# A helical minibinder for a Rhizobiaceae tail assembly chaperone

The binder covers a mostly helical surface of its target, a tail assembly chaperone from Rhizobiaceae. Two helices and the loop between them present a patch of leucine and methionine side chains, bordered by charged residues.

Target sequence: MTFKLFSELTFPWPVKVMEPDPAKPGRHILREFEVTFAILPPERIQASRDARLAILKKMDRKIVGEDGAEEPLGLDELKLIQAELEEHDKGAVQDVVRGWSKIVDADDGDKPIPFTDATFRALYAIERVKVGLLNAYEEAISQDRARLKN

Starting binder, 67 residues: SEEQIERIERIIRIIEMVIEEIEEIRDNPDNIDELRRLLRILATLLATLIAMIAEYIESIRRSRRRQ

Backbone model:
Amino acid sequence: MTFKLFSELTFPWPVKVMEPDPAKPGRHILREFEVTFAILPPERIQASRDARLAILKKMDRKIVGEDGAEEPLGLDELKLIQAELEEHDKGAVQDVVRGWSKIVDADDGDKPIPFTDATFRALYAIERVKVGLLNAYEEAISQDRARLKN
Amino acid sequence: SEEQIERIERIIRIIEMVIEEIEEIRDNPDNIDELRRLLRILATLLATLIAMIAEYIESIRRSRRRQ
Repeated sequence: MTFKLFSELTFPWPVKVMEPDPAKPGRHILREFEVTFAILPPERIQASRDARLAILKKMDRKIVGEDGAEEPLGLDELKLIQAELEEHDKGAVQDVVRGWSKIVDADDGDKPIPFTDATFRALYAIERVKVGLLNAYEEAISQDRARLKN
Repeated sequence: SEEQIERIERIIRIIEMVIEEIEEIRDNPDNIDELRRLLRILATLLATLIAMIAEYIESIRRSRRRQ
């Protein structure tokens, strides 16, 4: 039984990372690497967005201690919800990334860093890389939605 | 609906609380990680508010079409 003509389509996308220039204080330089994104079925993208929205809706609920007492969410509750949202976003990006290139380990002879779950987690933990990946993800999704807008 | 307006007002009060906390800690460099965290929370709250306002406007448009 042979079927799989297009089991999964992928495309490369630049990830732009803004880094401070150690040689020029107060200046920043743009670094790039490349990720390979998968094209997911629209229903999986929508399910991810619905899950994200459900997390966001937790921010408008009240903690009701007693009747008539208005207790908006406190800072600790907001931090928990934000952590849940950020974990969701990490998973959403990880779910569509299939590989990368042009990432090297400067501390190990500029050897390419292989794409693995462990290296993805390590790079995503770097704030400026996380921002770049999230921006790249949003750009790729927005371009696809704009193409379908007629 | 009255419920949608109350939810919007509640989000606005939460945003004000977060802004007050940001103002409390912003001048101490030891708080830079906490400040970044609060700014991310603020960005999330603003996105939530925008979505709630859009939903409210759409509900008004739906109600007027049914009348």

Binder helix 1 runs along the target's loop, from D60 to L75. Helix 2 crosses target M59, L78 and Q82 and reaches the charges of K79 and E86. All structures and outcomes here are computed predictions, with no experimental check.

## Helix 2 and the charges around the patch

The first variant is E34I/L38F. Binder E34 forms a salt bridge with target K79, while L38 only grazes target L75. The pair is predicted to bind far worse, and the binder has no reliable placement on the target. Loss of the charge pair or crowding by the phenylalanine could be responsible.

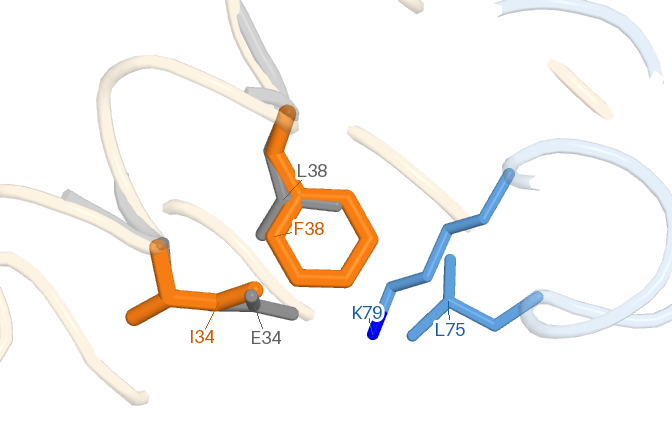
E34I/L38F overlaid on the earlier pose near target L75 and K79, with old side chains gray, new ones orange and target residues blue. In every panel, a dashed line is a polar contact in that particular model; only those that persist from model to model count as bonds in the text.

A51T changes a helix 2 alanine that has no lasting contact with the target. Predicted binding is essentially unchanged. Threonine finds no partner either, so the starting sequence remains the best design so far.

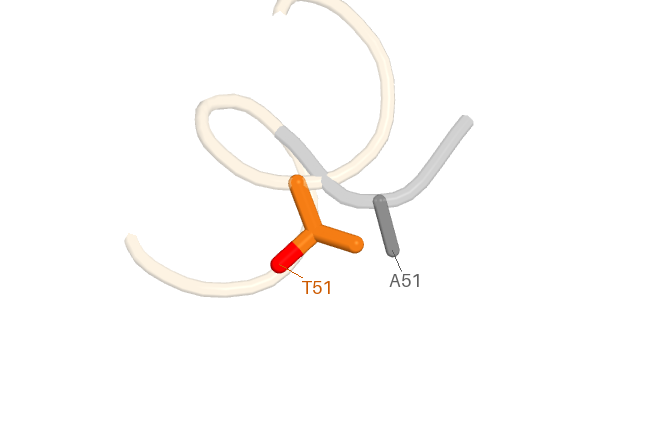
A51T, with no target residue near enough to draw.

E34L replaces the glutamate that pairs with target K79, this time as a single swap. It is expected to hurt badly. No dependable pose emerges. Leucine cannot offset the lysine's charge, which suggests that the salt bridge helps position helix 2 and that its loss could also account for E34I/L38F.

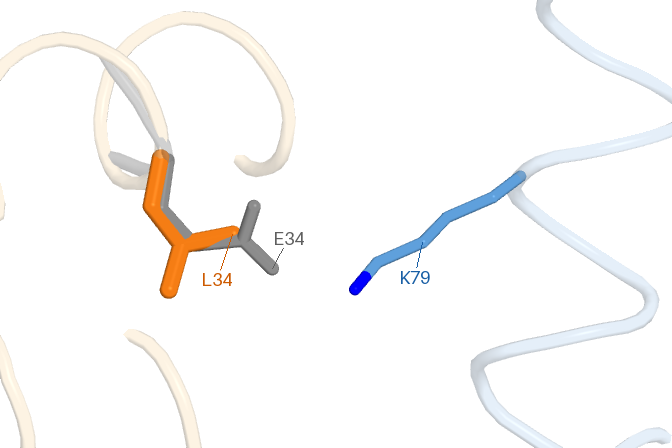
E34L overlaid on the earlier pose, beside target K79.

On helix 1, R7I replaces an arginine that forms a salt bridge with target D60. The predicted effect is strongly negative, leaving the binder's position uncertain. A short, branched hydrocarbon is probably a poor neighbor for the aspartate.

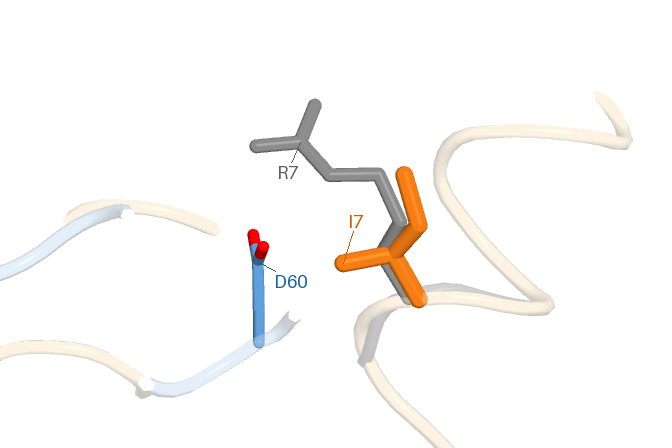
R7I overlaid on the earlier pose, beside target D60.

M52L alters the helix 2 methionine that rests against the same D60. Predicted binding is improved, and the swap is carried forward. L52 keeps that contact, while binder A47 and T48 now pack against target L56, and T48 hydrogen-bonds to its backbone. The less flexible leucine may let this stretch of helix sit closer to the target.

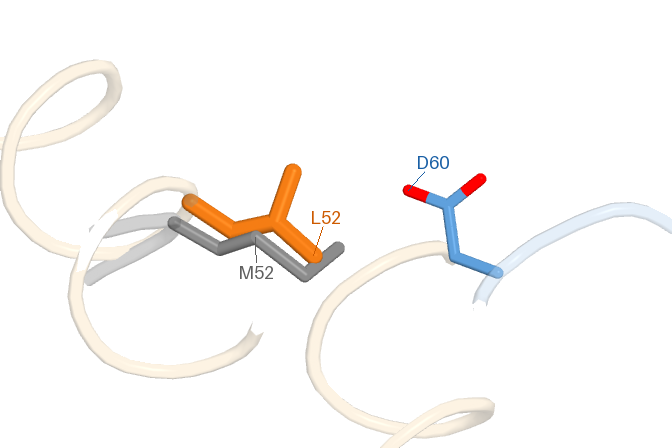
M52L next to target D60.

E6W puts tryptophan in place of a helix 1 glutamate that makes no consistent target contact. This variant is predicted to bind much worse than the best design so far. It has no well-defined pose, and the contacts do not explain why.

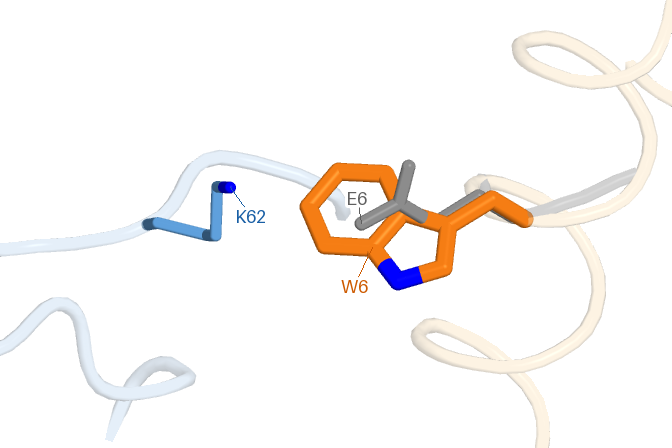
E6W overlaid on the earlier pose, near target K62.

R40N shortens and neutralizes a helix 2 residue that pairs with target E86. Predicted binding stays about level, and R40 is retained. The asparagine only brushes target Q82, E86 and E127. The salt bridge may be worth little because the arginine also lies near the target's positively charged K130.

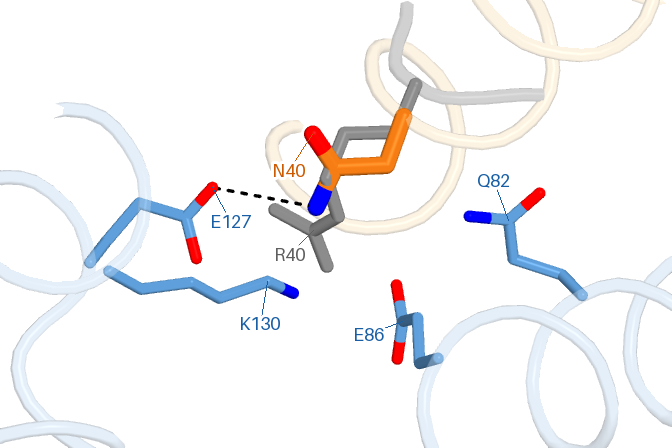
R40N among target Q82, E86, E127 and K130.

## The target's loop and its flanks

I14Y/R37L changes both helices. Binder I14 touches target P72 and L78, and R37 lies against target K79, a like charge. Together the swaps are expected to help, and both join the best design so far. Y14 keeps the old contacts, adds target M59 and L73, and hydrogen-bonds to the backbone of R61 and L73. L37 still covers K79, without the repulsion. Fuller contact with the loop, relief of the charge clash or both could explain the gain.

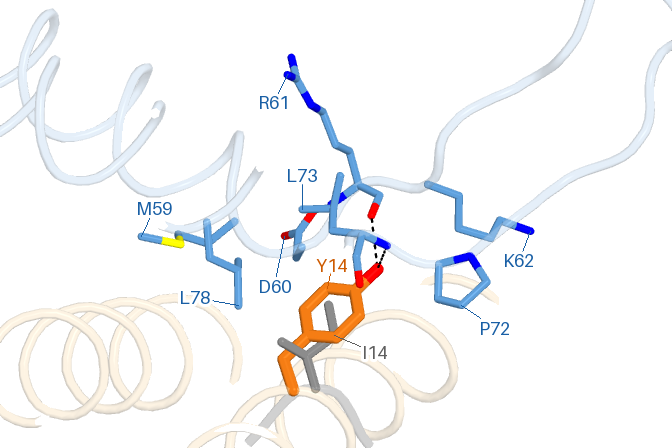
I14Y amid target M59, R61, P72, L73 and L78.

E55D shortens the helix 2 acid that forms a salt bridge with target K57. The predicted effect is neutral, so E55 stays. Aspartate makes the same bridge, presumably because the flexible lysine accommodates either length.

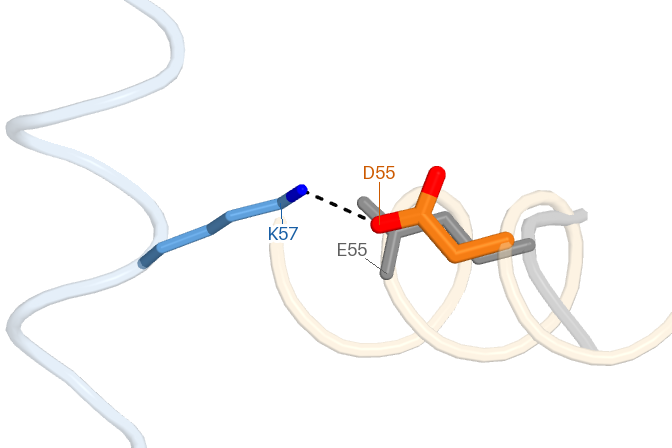
E55D facing target K57.

In R7H/L38I, the old arginine both packs and pairs with target D60, and the old leucine skims target L75. The variant is predicted to bind about as well and is not adopted. H7 still lies against D60, and I38 remains marginal. Binder R10 now forms a salt bridge with D60, while binder I11 loses M59 and D60, and Y14 loses M59. Set beside R7I, this suggests that position 7 can give up its charge if it stays polar, perhaps with R10 compensating, although the two variants also differ elsewhere.

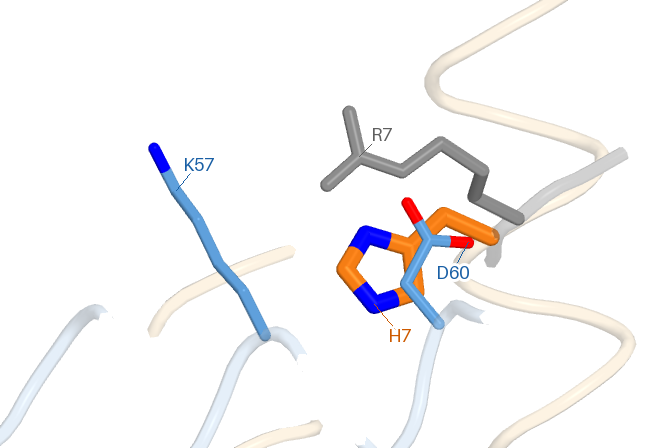
R7H with target K57 and D60.

R40N returns, now alongside Y14 and L37. Here the arginine lies against target E86 and pairs with it, close to target K130. Predicted binding is again unchanged, and the arginine stays. N40 scarcely reaches Q82 and E86, while binder A47 and T48 recover packing on target L56 that had lapsed with I14Y/R37L. The E86 bridge appears dispensable in both settings.

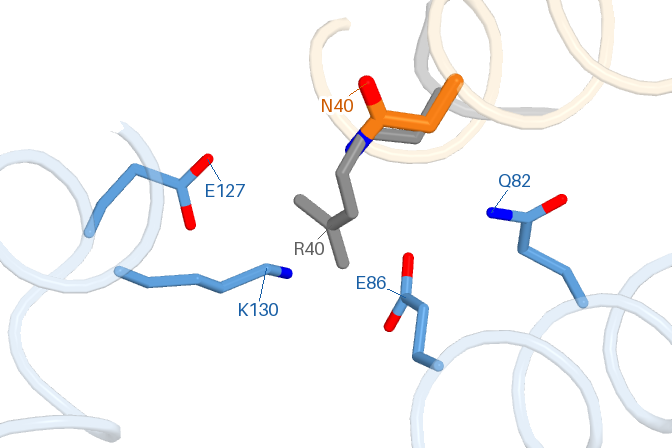
R40N with target Q82, E86, E127 and K130 around it.

R10L/E21R changes two helix 1 residues. R10 hydrogen-bonds to the backbone of target D60 and lies against D60 and the like-charged K62, while E21 rests on target L75. Predicted binding is sharply reduced. The binder takes a different pose, with L10 against target K57 and R21 making no regular contact. The lost backbone bond or the charge reversal may have unseated the helix, but their effects cannot be separated.

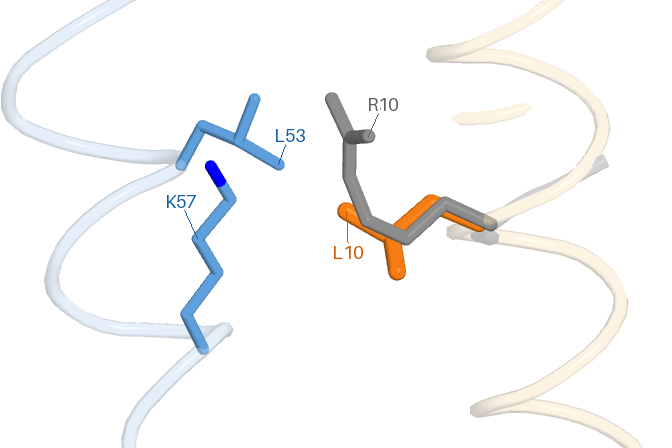
R10L near target L53 and K57, with the old binder overlaid on the new pose.

## Along the helical face

E34I/I41N replaces the partner of target K79 together with an isoleucine nestled among target L78, K79 and Q82. The combination is expected to hurt severely, and it yields no trustworthy pose. Asparagine probably suits this largely nonpolar site poorly, though E34L suggests that losing the glutamate could be enough.

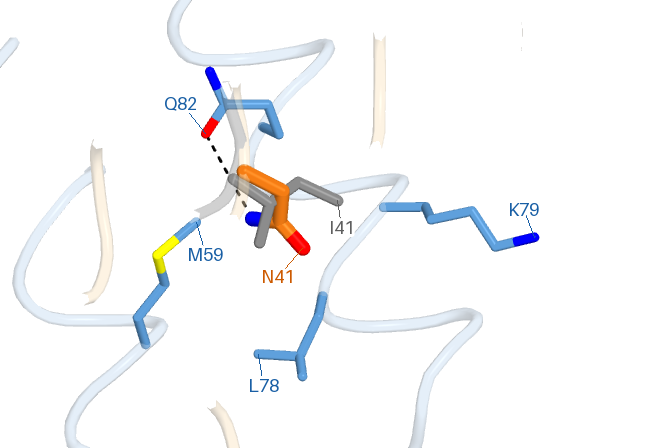
I41N among target M59, L78, K79 and Q82.

A47E places an acid on helix 2, where the alanine currently has no stable contact. The predicted effect is positive, and E47 enters the best design so far. It forms a salt bridge with target R52 and packs against L56. The longer side chain seems to serve twice, laying its methylenes on the leucine while its carboxylate reaches the arginine.

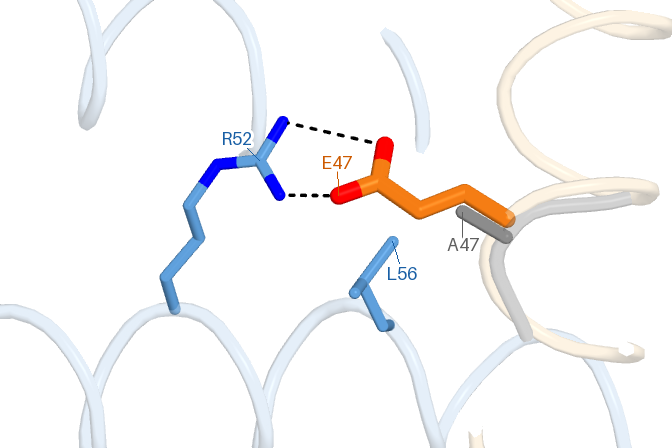
A47E beside target R52 and L56.

I41H changes only the isoleucine that sits against target L78, K79 and Q82. This variant is predicted to bind far worse, with no settled position on the target. Since binder E34 is intact, position 41 matters in its own right. A flat, polar ring likely fits badly where an aliphatic side chain was buried.

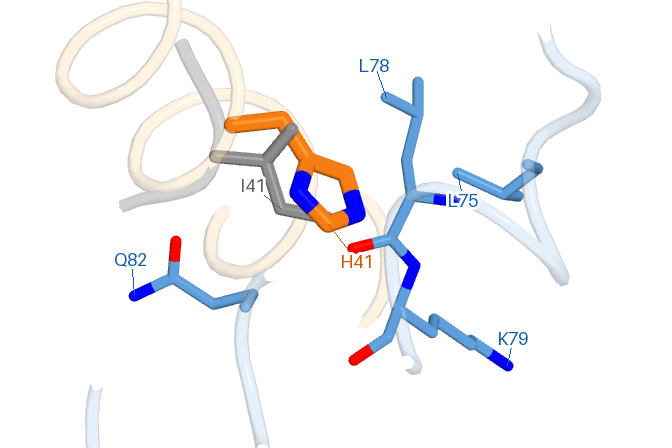
I41H among target L75, L78, K79 and Q82.

T44S removes a methyl group from a threonine that touches target M59 and L85 and hydrogen-bonds to Q82. Predicted binding holds steady, and T44 is kept. Serine preserves the hydrogen bond and the M59 contact but loses L85, and binder T48 comes away from M59. The hydroxyl may be the more useful part, although no variant removes it.

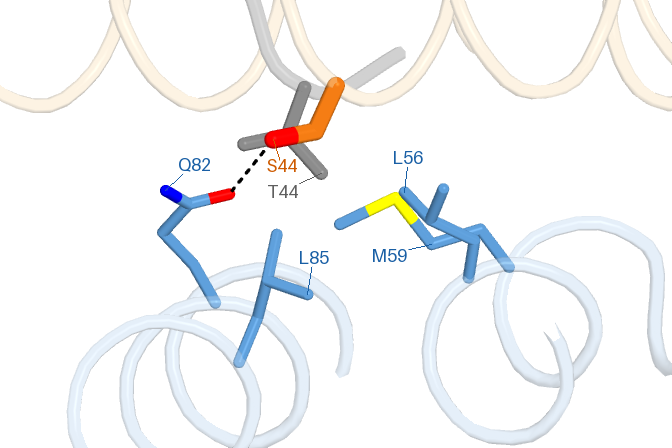
T44S with target L56, M59, Q82 and L85.

## The rim and the loop

A51T is tried in the current design, where the alanine just reaches target L53. The swap is expected to make no real difference and is left out. Threonine makes only glancing contact with L53 and L56, probably burying too little surface to matter.

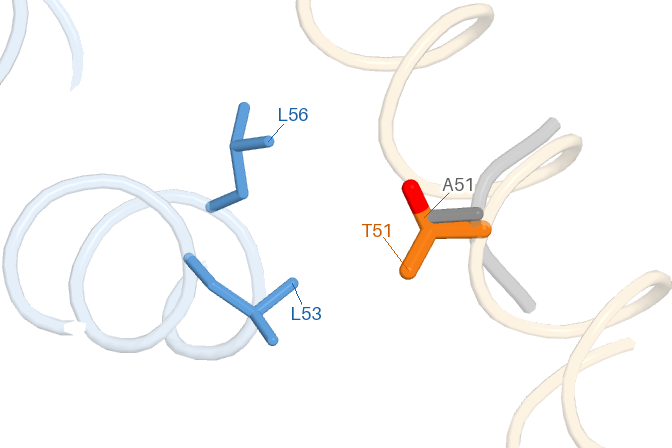
A51T near target L53 and L56.

R36A trims a helix 2 arginine with no persistent target partner. The predicted effect is negligible, and R36 remains. Alanine is equally uninvolved, as fits a position outside the interface.

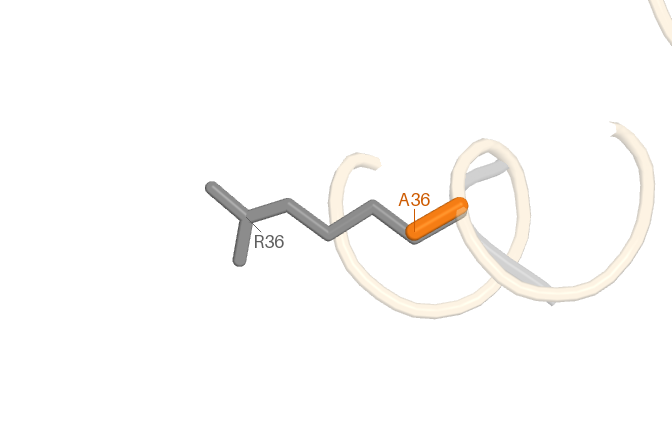
R36A, with no target residue within drawing range.

Y14L replaces the helix 1 tyrosine that touches target M59, P72 and L73 and hydrogen-bonds to the backbone of R61 and L73. Predicted binding is about the same, so Y14 stays. Leucine contacts only L73, and binder R10 stops packing on target D60. The tyrosine's hydrogen bonds therefore look optional. The earlier gain from I14Y/R37L may owe more to R37L, but that swap is never tested alone.

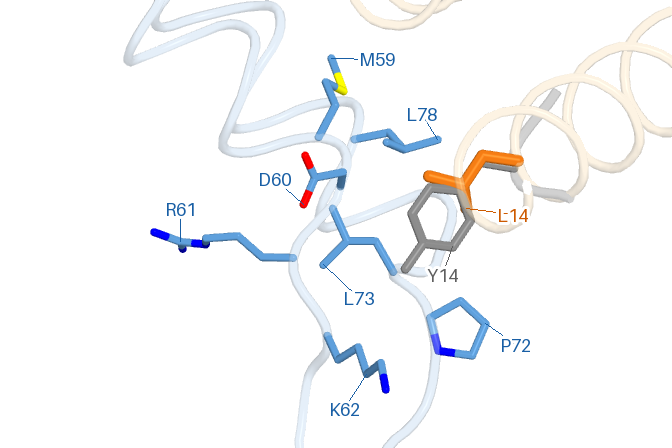
Y14L amid target M59, R61, P72, L73 and L78.

## The whole interface

The best design overall carries I14Y/R37L/A47E/M52L. It is predicted to bind far better than the starting design, with a confidently modelled interface.

Final sequence: SEEQIERIERIIRYIEMVIEEIEEIRDNPDNIDELRLLLRILATLLETLIALIAEYIESIRRSRRRQ

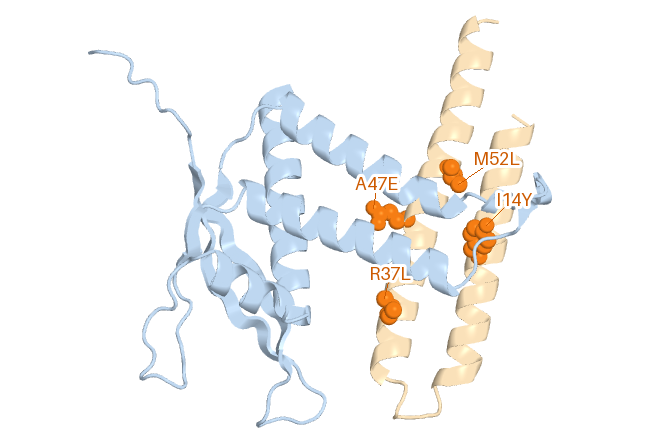
The final complex, with the target pale blue, the binder pale orange and the side chains of I14Y/R37L/A47E/M52L as orange spheres.

The predictions favor a binder that covers the target's M59, L75 and L78 patch with nonpolar side chains. Binder I41 is the clearest case for an aliphatic residue, and I11, M17 and L45 add packing that no swap tests. Position 14 accepts tyrosine or leucine against the loop, position 44 takes threonine or serine facing target Q82, and leucine is preferred to methionine at 52.

Around the patch, the predictions favor glutamate at binder 34 for target K79 and at 47 for target R52. Position 7 appears to want a polar or positive side chain beside target D60, and an uncharged residue at 37 plausibly suits K79. Either acid serves at 55, while positions 36, 40 and 51 tolerate the swaps tried.

The changes to avoid, by these predictions, are a hydrophobic residue at binder 34 or 7, a polar one at 41, tryptophan at 6, and the combination R10L/E21R. Salt bridges on this surface need judging individually: the binder can give up the one to target E86 with little predicted cost, but should keep the one to K79.